# Designing a nanobody against UspA

The target was universal stress protein UspA from Halobacteria.

Target sequence: MYDRILYPTDGSEGAEAALEHAIDHALQYDASLHVLYVVEETLPAMEAGAPDVLDALEERGQQVIEEARDRAVDAGVDSVQASVAAGSPYRQILTYAEDSETDLIVMGTHGRRGIDRYLLGSVAEKVVRTADCPVLTVRAQKAE

Starting nanobody, numbered sequentially along the chain: EVQLVESGGGLVQAGGSLRLSCVASGITISDSFLAWYRQPPGNERDWVATILDDVILYADSVKGRFTVSRDNAKNTLYLQMNSLEPEDTATYYCWDVFRNIWGQGTLVTVSS

Co-folded model of the target and the binder:
């Protein structure tokens, strides 16, 4: 049913919960897994002259996609691609999905900006509303 | 409503140590992108340290002397400052990078 699965992540606990589901679906359908981390270029940190803050975000992004790729490969996913993109998260997710002919998006319900865990985060909400393929949203499990 | 409140500042002699706290409400520290900044008297704010998940970066001027940590149960970010020098005198702020929210700051004065 699915040949190409997109897993967008910002490295948050919400996104990490979705990775297990993305790997499981890639294995079940013998699909390729695409890991995407988006570096948001419009952070207020840019205006504060905080290049070292952006260094932390980039360093974490590389760590996140490497760990996700390694977990997927170790679990037996035959085709894993990992990419970093810059820009608006929802726009980059949708553009990547169109360009790669993604059949399924698996993502968390909330990112790092989420305050209320009862509501769908703004990125996930926009992706669900506008994607041309099914979207599987995964709520983070309580860490306690 | 998101709030960050710094505390722990004070007067300390050169060579001494001090631990600053930043207590957060309305957010979860463990999933937040946070930084410590400082503003010396009459100067601009300078970056001190950044924490995102397990990535911690320090300014060269504080590397090896300052340590960032957090206590998730208390929703608190810490800055442990050792081997303090007069040049470390500043108001110290914590900052939520994604939300662009600053605390009110806590004054650290290092004397000879």
């Amino acid at each position: 049913m699915y040949d190409r699965i997109l897993y967008p992540t910002d490295g948050s606990e919400g996104a990490e919960a979705a990775l297990e589901h993305a790997i499981d679906h890639a294995l079940q359908y013998d699909a390729s897994l695409h890991v995407l981390y988006v570096v948001e270029e419009t952070l207020p940190a840019m205006e504060a002259g905080a290049p070292d803050v952006l260094d932390a975000l980039e360093e974490r992004g590389q760590q996140v996609i490497e760990e996700a790729r390694d977990r997927a490969v170790d679990a037996g996913v035959d085709s894993v691609q990992a990419s970093v993109a810059a820009g608006s998260p929802y726009r980059q997710i949708l553009t990547y999905a169109e360009d790669s002919e993604t059949d399924l998006i698996v993502m968390g319900t909330h990112g790092r900006r989420g305050i209320d865990r009862y509501l769908l985060g703004s990125v996930a909400e926009k992706v669900v509303r506008t994607a041309d393929c099914p979207v599987l949203t995964v709520r983070a499990q309580k860490a306690e | 409503e998101v709030q960050l409140v710094e505390s722990g500042g004070g007067l300390v002699q050169a060579g001494g140590s001090l631990r600053l706290s930043c207590v957060a409400s309305g957010i979860t520290i463990s999933d937040s992108f946070l930084a410590w900044y400082r503003q010396p008297p009459g100067n601009e704010r300078d970056w001190v340290a950044t924490i995102l998940d397990d990535v911690i970066l320090y300014a060269d001027s504080v590397k090896g002397r300052f340590t960032v940590s957090r206590d998730n149960a208390k929703n608190t970010l810490y800055l442990q400052m050792n081997s303090l020098e007069p040049e470390d005198t500043a108001t110290y702020y914590c900052w939520d990078v994604f939300r662009n929210i600053w605390g009110q700051g806590t004054l650290v004065t290092v004397s000879s």

All structures and binding effects here are model predictions, and experiments might show otherwise.

## 1. D31E + T50I + F98Q

D31E + T50I + F98Q was predicted to weaken binding relative to the starting design. No reliable pose emerged. Originally, binder Asp31 in CDR1 had paired with target Arg112, Thr50 in CDR2 had touched target Ala56, and Phe98 in CDR3 had rested against target Leu43, Leu57, Arg112 and Arg113. Polar glutamine may have suited that partly hydrophobic patch poorly.

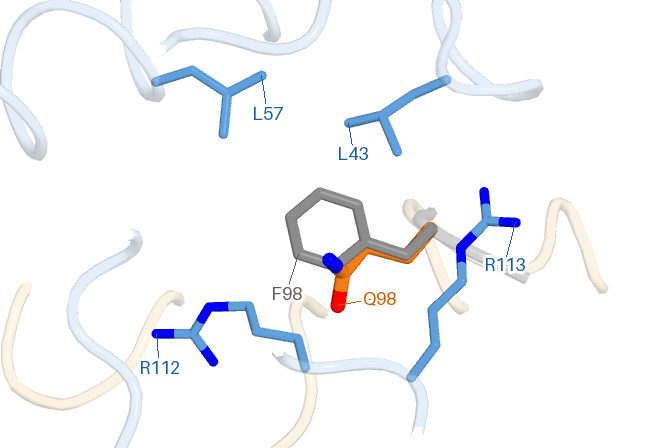
F98Q is shown with target Leu43, Leu57, Arg112 and Arg113, the old side chain in gray, the new in orange and the target residues in blue. In every panel, a dashed line is a polar contact in that particular model; the text goes by what most predictions agree on, which may be fewer bonds.

## 2. F33Y + W95I + N100I

The calculation disfavored F33Y + W95I + N100I. Binder Phe33 in CDR1 had covered target Val53, Ala56 and Leu57, a nonpolar surface offering little to a tyrosine hydroxyl. In CDR3, Trp95 and Asn100 had touched target Ala45 and Pro44. The new pose was too uncertain to establish a cause.

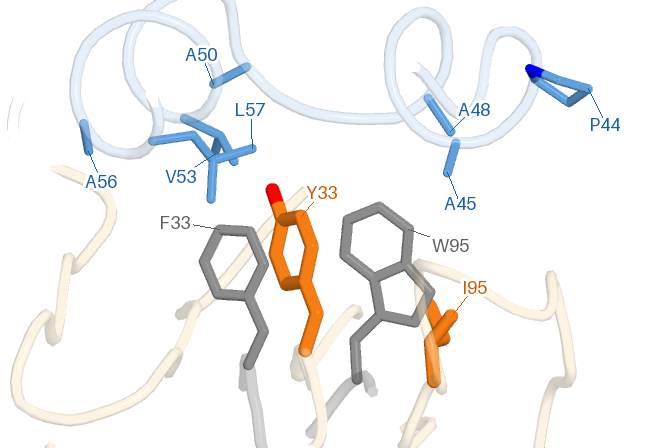
F33Y and W95I are shown with target residues including Ala45, Val53, Ala56 and Leu57.

## 3. D54Y + V55E + V97L

Computed binding went down with D54Y + V55E + V97L, and the candidate could not be placed confidently. In CDR2, tyrosine removed the charge that had paired with target Arg60, while Glu55 put an acid where valine had touched target Glu59, possibly causing repulsion. Binder Val97 had contacted target Val53.

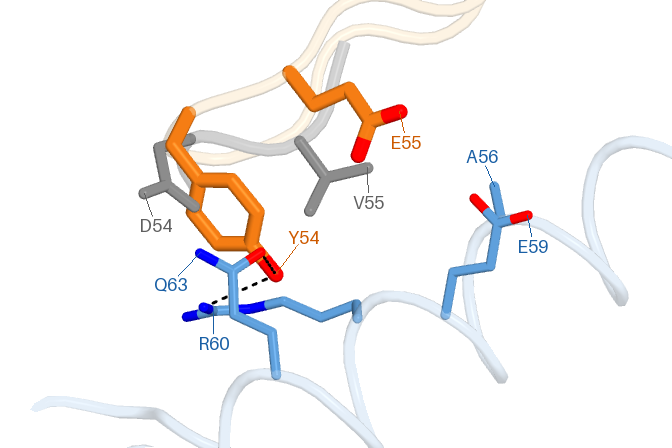
V55E and D54Y are shown with target Ala56, Glu59, Arg60 and Gln63.

## 4. D31R + T50K + L52I

D31R + T50K + L52I made a far poorer predicted binder, again without a trustworthy pose. Arginine replaced the acid that had paired with target Arg112, and lysine brought charge to a nonpolar contact with target Ala56; either could have been costly. Binder Leu52 had lain against target Leu57, Arg60 and Arg112.

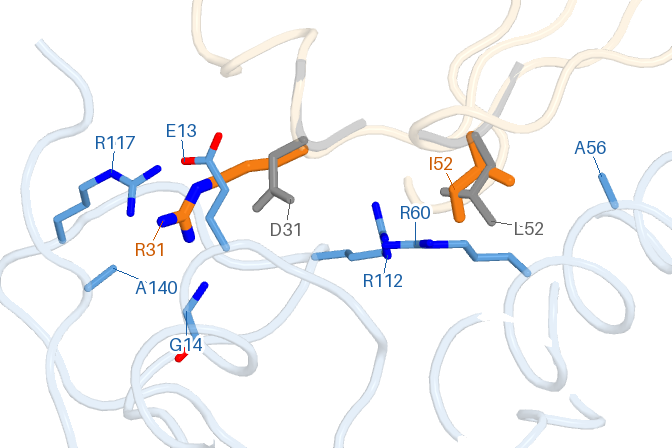
L52I and D31R are overlaid on the earlier pose, with target residues including Glu13, Arg60 and Arg112.

## 5. F33V + L52V + V55L

With F33V + L52V + V55L, the modelled interaction got stronger, making this the running best. Binder Val33 kept target Leu57, gave up Val53 and Ala56, and reached Arg112. Binder Val52 exchanged target Arg112 for Ala56, while Leu55 retained target Ala56, Glu59 and Arg60. Redistributing hydrophobic bulk may have improved the fit against the target helix, even though binder Asp31 lost its salt bridge.

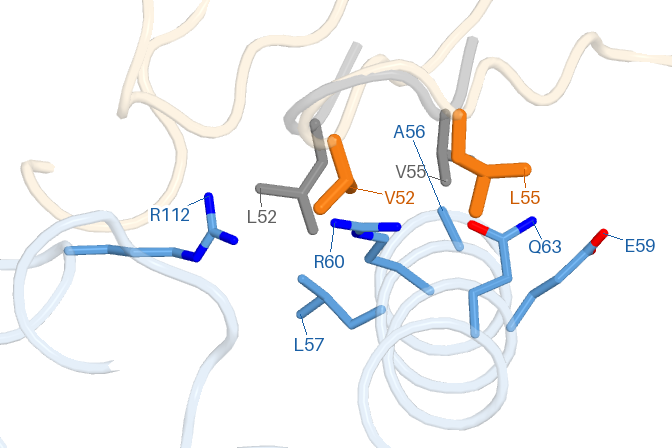
L52V and V55L are shown with target residues including Ala56, Leu57, Glu59 and Arg60.

## 6. D53N + L55H + F98Y

D53N + L55H + F98Y lowered computed binding. Binder Asp53 in CDR2 had formed salt bridges with target Arg60 and Arg112; neutral asparagine managed only a hydrogen bond to Arg112. Binder His55 hydrogen-bonded to target Glu59 and Gln63 but left Ala56, and Tyr98 lost target Leu57. The new hydrogen bonds apparently did not repay the lost charge pairing and nonpolar contact.

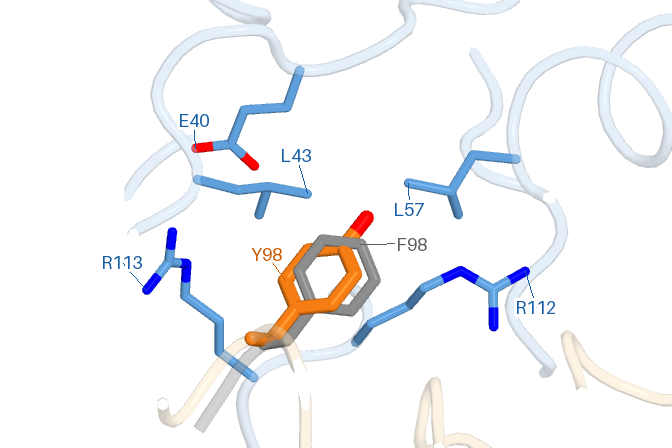
F98Y is shown with target Glu40, Leu43, Leu57, Arg112 and Arg113.

## 7. S30K + D31E + L57K

S30K + D31E + L57K was favored by the calculation and became the running best. Binder Ser30 had only grazed target Glu13, whereas lysine formed a salt bridge with it. Binder Glu31 remained near that same acid but gained a hydrogen bond from its backbone to target Arg112. In CDR2, Lys57 traded contact with target Asp55 for a salt bridge with Glu59. Complementing the target's acids plausibly helped.

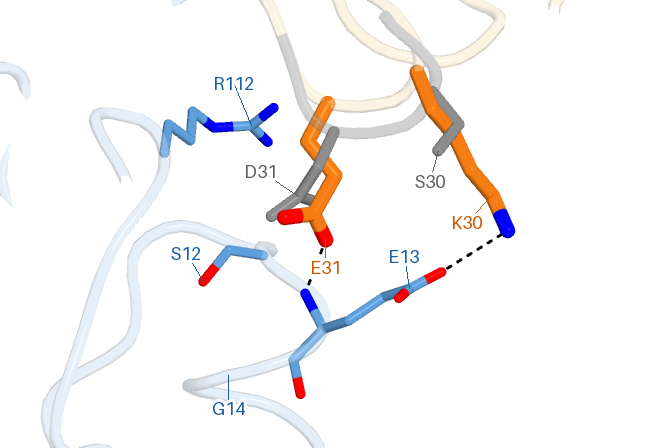
D31E and S30K are shown with target Ser12, Glu13, Gly14 and Arg112.

## 8. T50I + K57A + F98I

T50I + K57A + F98I was predicted to strengthen binding and was carried forward. Binder Ile50 moved from target Val53 and Ala56 onto Leu57. Binder Ile98 kept target Arg112 and Arg113 but released Leu43 and Leu57, and Ala57 gave up the salt bridge to target Glu59.

Meanwhile, binder framework residue Tyr37 settled against target Glu47 and Ala48, hydrogen-bonding to the latter's backbone. A small shift in seating may have outweighed the lost contacts.

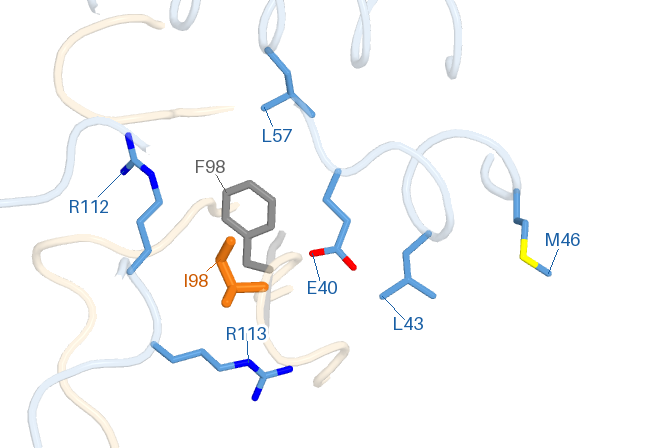
F98I is shown with target residues including Leu43, Leu57, Arg112 and Arg113.

## 9. V52I + L55V + I98L

Computed binding fell sharply with V52I + L55V + I98L. Binder Ile52 kept target Leu57 and Arg60, but Val55 lost target Ala56 and Leu98 lost target Arg113. Binder Tyr37 also left target Glu47. All three mutations preserved hydrophobic character, suggesting that side-chain shape mattered too.

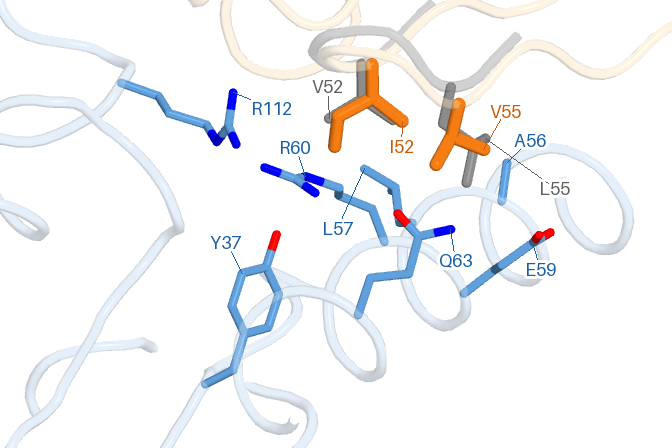
L55V and V52I are shown with target residues including Ala56, Leu57, Glu59 and Arg60.

## 10. I50T + L55V + R99N

The calculation strongly disfavored I50T + L55V + R99N. Binder Thr50 returned to target Val53 and Ala56, while Val55 kept leucine's partners. In CDR3, Arg99 had lain against target Arg113 and hydrogen-bonded to its backbone; the shorter asparagine scarcely reached it. Binder Tyr37 lost target Glu47 and its hydrogen bond to Ala48, which may have added to the cost.

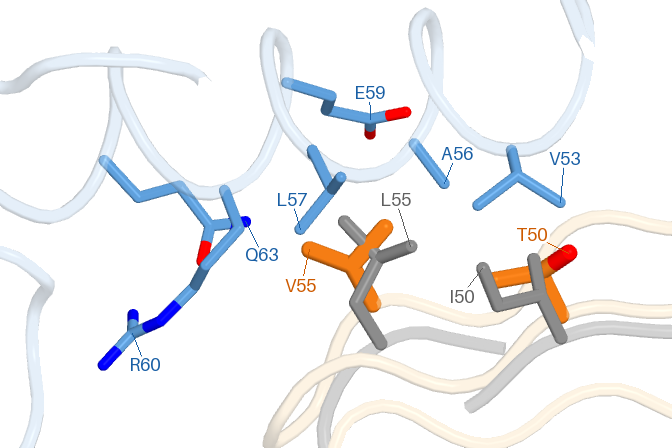
L55V and I50T are shown with target residues including Val53, Ala56, Leu57 and Arg60.

## 11. E31K + V52T + R99N

E31K + V52T + R99N greatly weakened the modelled interaction, and the nanobody adopted a different pose. Binder Lys31 held none of glutamate's contacts with target Ser12, Glu13 and Arg112. Binder Thr52 left target Leu57 and Arg60, and Asn99 left target Arg113. Disturbing all three CDRs together probably removed too many anchors.

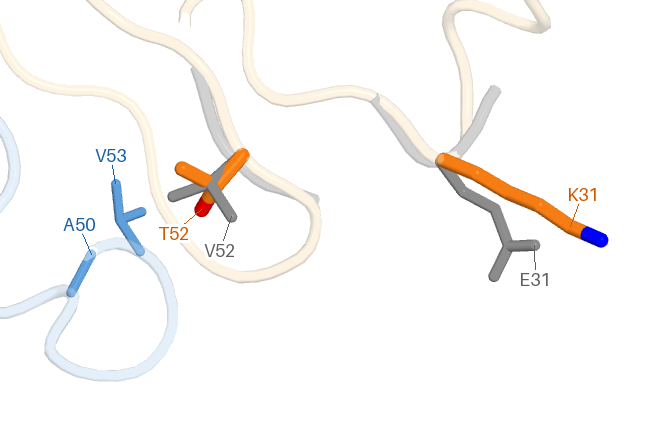
E31K and V52T are shown with target Ala50 and Val53, the old binder overlaid on the new pose.

## 12. E31D + I50G + N100H

E31D + I50G + N100H was a much poorer predicted binder, with no dependable pose. Aspartate shortened the side chain beside target Ser12, Glu13 and Arg112, and histidine replaced the asparagine touching target Leu43. Glycine removed the side chain that had met target Leu57, possibly leaving a gap.

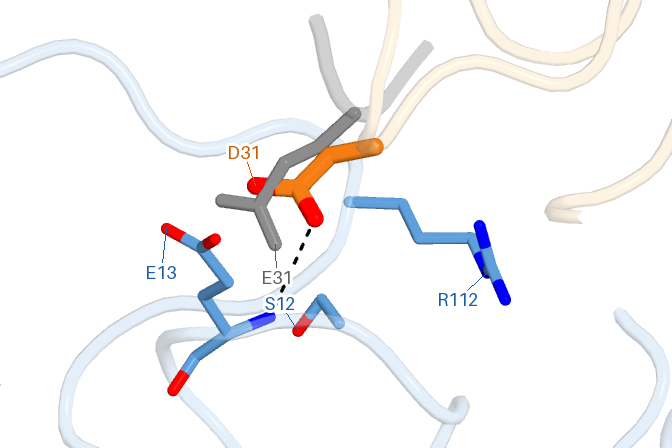
E31D is shown with target Ser12, Glu13 and Arg112.

## 13. I50T + L55V + I98Y

I50T + L55V + I98Y was predicted to weaken binding greatly. Binder Tyr98 kept target Arg112 and Arg113, and Val55 kept its partners. As in candidate 10, however, Thr50 left target Leu57, and binder Tyr37 lost target Glu47 and the Ala48 hydrogen bond. The repetition implicated the shared I50T + L55V pair, without separating the two.

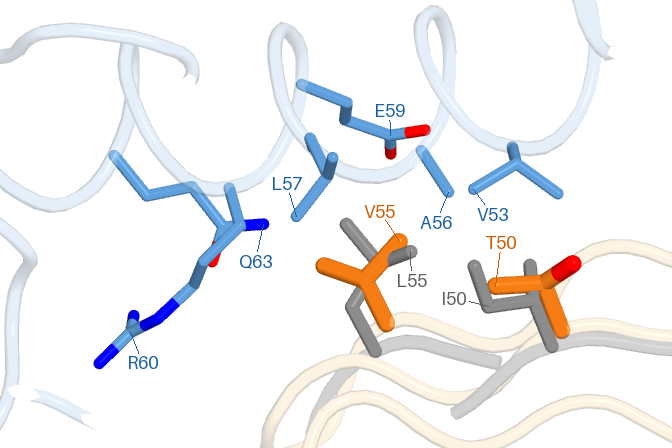
L55V and I50T are shown with target Val53, Ala56, Leu57, Glu59, Arg60 and Gln63.

## 14. L55V + I98F + R99N

With L55V + I98F + R99N, computed binding dropped steeply and the placement was uncertain. The mutations shortened the side chain against target Ala56, Glu59 and Arg60 and changed both CDR3 residues touching target Arg113. Valine and phenylalanine had been present at the start, so their effects may have depended on their neighbors.

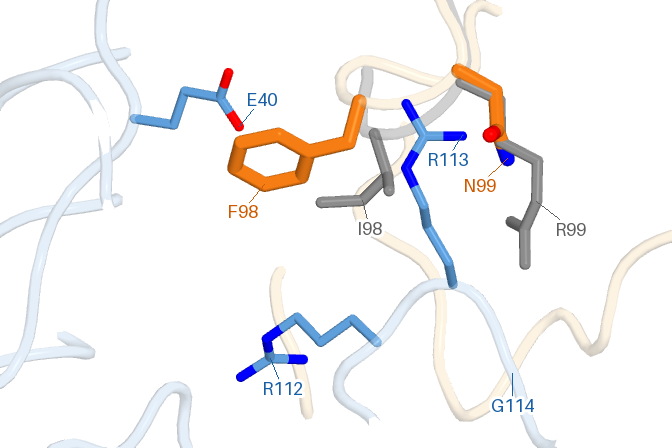
I98F and R99N are overlaid on the earlier pose, with target Glu40, Arg112, Arg113 and Gly114.

## 15. I50V + V97A + N100Q

The modelled interaction got much weaker with I50V + V97A + N100Q. Binder Val50 touched target Val53 instead of Leu57, and Ala97 lost target Pro44. Binder Gln100 and Trp95 both ended up out of contact with target Leu43. CDR3 had apparently loosened its hold on this hydrophobic stretch.

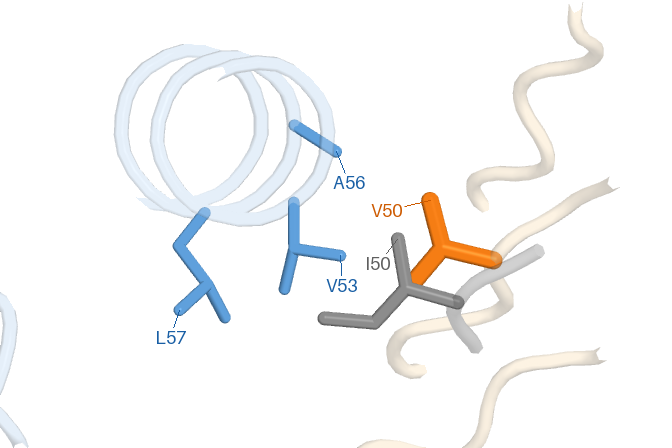
I50V is shown with target Val53, Ala56 and Leu57.

## 16. T28N + A57K + I98F

T28N + A57K + I98F was heavily disfavored by the calculation. Neither residue at binder position 28 in CDR1 made a lasting contact. Binder Lys57 restored the salt bridge to target Glu59, while Phe98 gained target Leu57 and lost Arg113. Elsewhere, binder Lys30 lost its salt bridge, Glu31 its hydrogen bond to target Arg112, and Tyr37 its contact with target Glu47. The local gains seemed to come at the expense of overall fit.

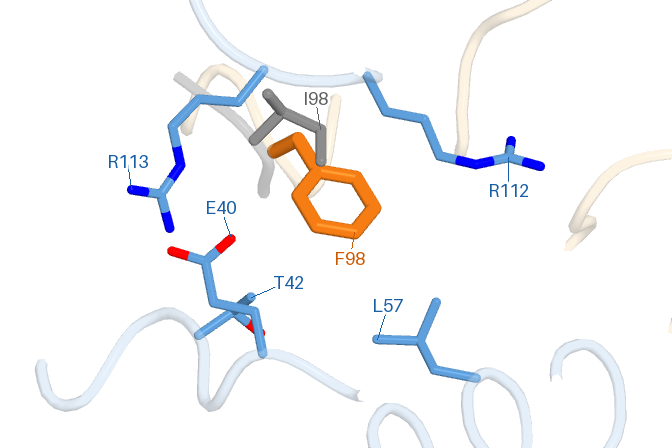
I98F is shown with target Glu40, Thr42, Leu57, Arg112 and Arg113.

## 17. D53E + V97F + R99K

D53E + V97F + R99K gave a far poorer predicted binder in a changed pose. Binder Glu53 lost both arginine salt bridges, and Lys99 left target Arg113. Binder Phe97 met target Val39, Leu43 and Leu57 instead of Pro44. Its bulk may have displaced the nanobody; preserving charge at the other two positions did not preserve their contacts.

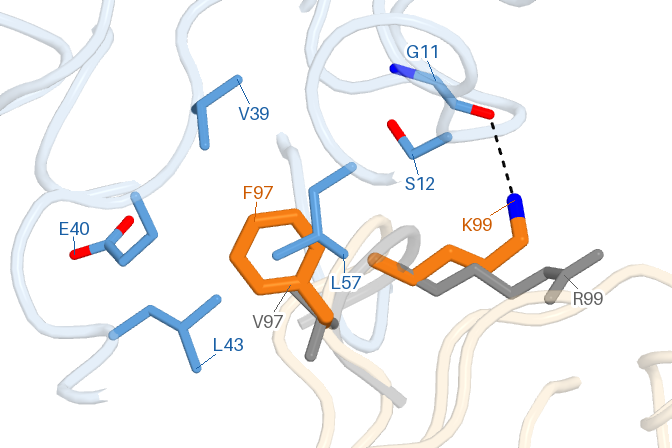
V97F and R99K are shown with target residues including Gly11, Ser12, Leu43 and Leu57, the old binder overlaid on the new pose.

## The overall best design

Candidate 8, carrying S30K + D31E + F33V + T50I + L52V + V55L + L57A + F98I, was the best. It was a far better predicted binder than the start, with a confidently modelled interface.

Its sequence: EVQLVESGGGLVQAGGSLRLSCVASGITIKESVLAWYRQPPGNERDWVAIIVDDLIAYADSVKGRFTVSRDNAKNTLYLQMNSLEPEDTATYYCWDVIRNIWGQGTLVTVSS

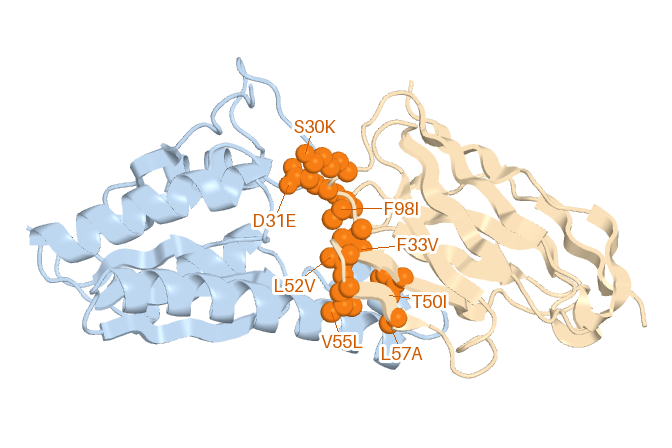
The whole complex is shown with the target in pale blue, the binder in pale orange and the side chains that differ from the start as orange spheres.

## What the predictions favored against UspA

Because mutations always came in groups, these preferences were inferences. Against the target helix bearing Ala56, Leu57 and Arg60, the predictions favored aliphatic binder side chains of particular sizes: Ile50, Val52 and Leu55. Charged contacts flanked this core, with binder Asp53 pairing with target Arg60 and Arg112, and binder Lys30 with target Glu13, beside the hydrogen bonds of binder Glu31.

In CDR3, they favored Ile98 and the long Arg99 against target Arg113, with Trp95, Val97 and Asn100 covering target Leu43 and Pro44. The binder's framework aromatics contributed too: Tyr37 and Trp102 at target Glu47, and Trp47 at target Asp52 and Val53.

The predictions argued against a positive charge at binder position 31, replacing Asp53 or Arg99, shrinking Ile50 or Leu55, and returning an aromatic ring to position 98. They also argued against gaining a salt bridge at the cost of established contacts elsewhere.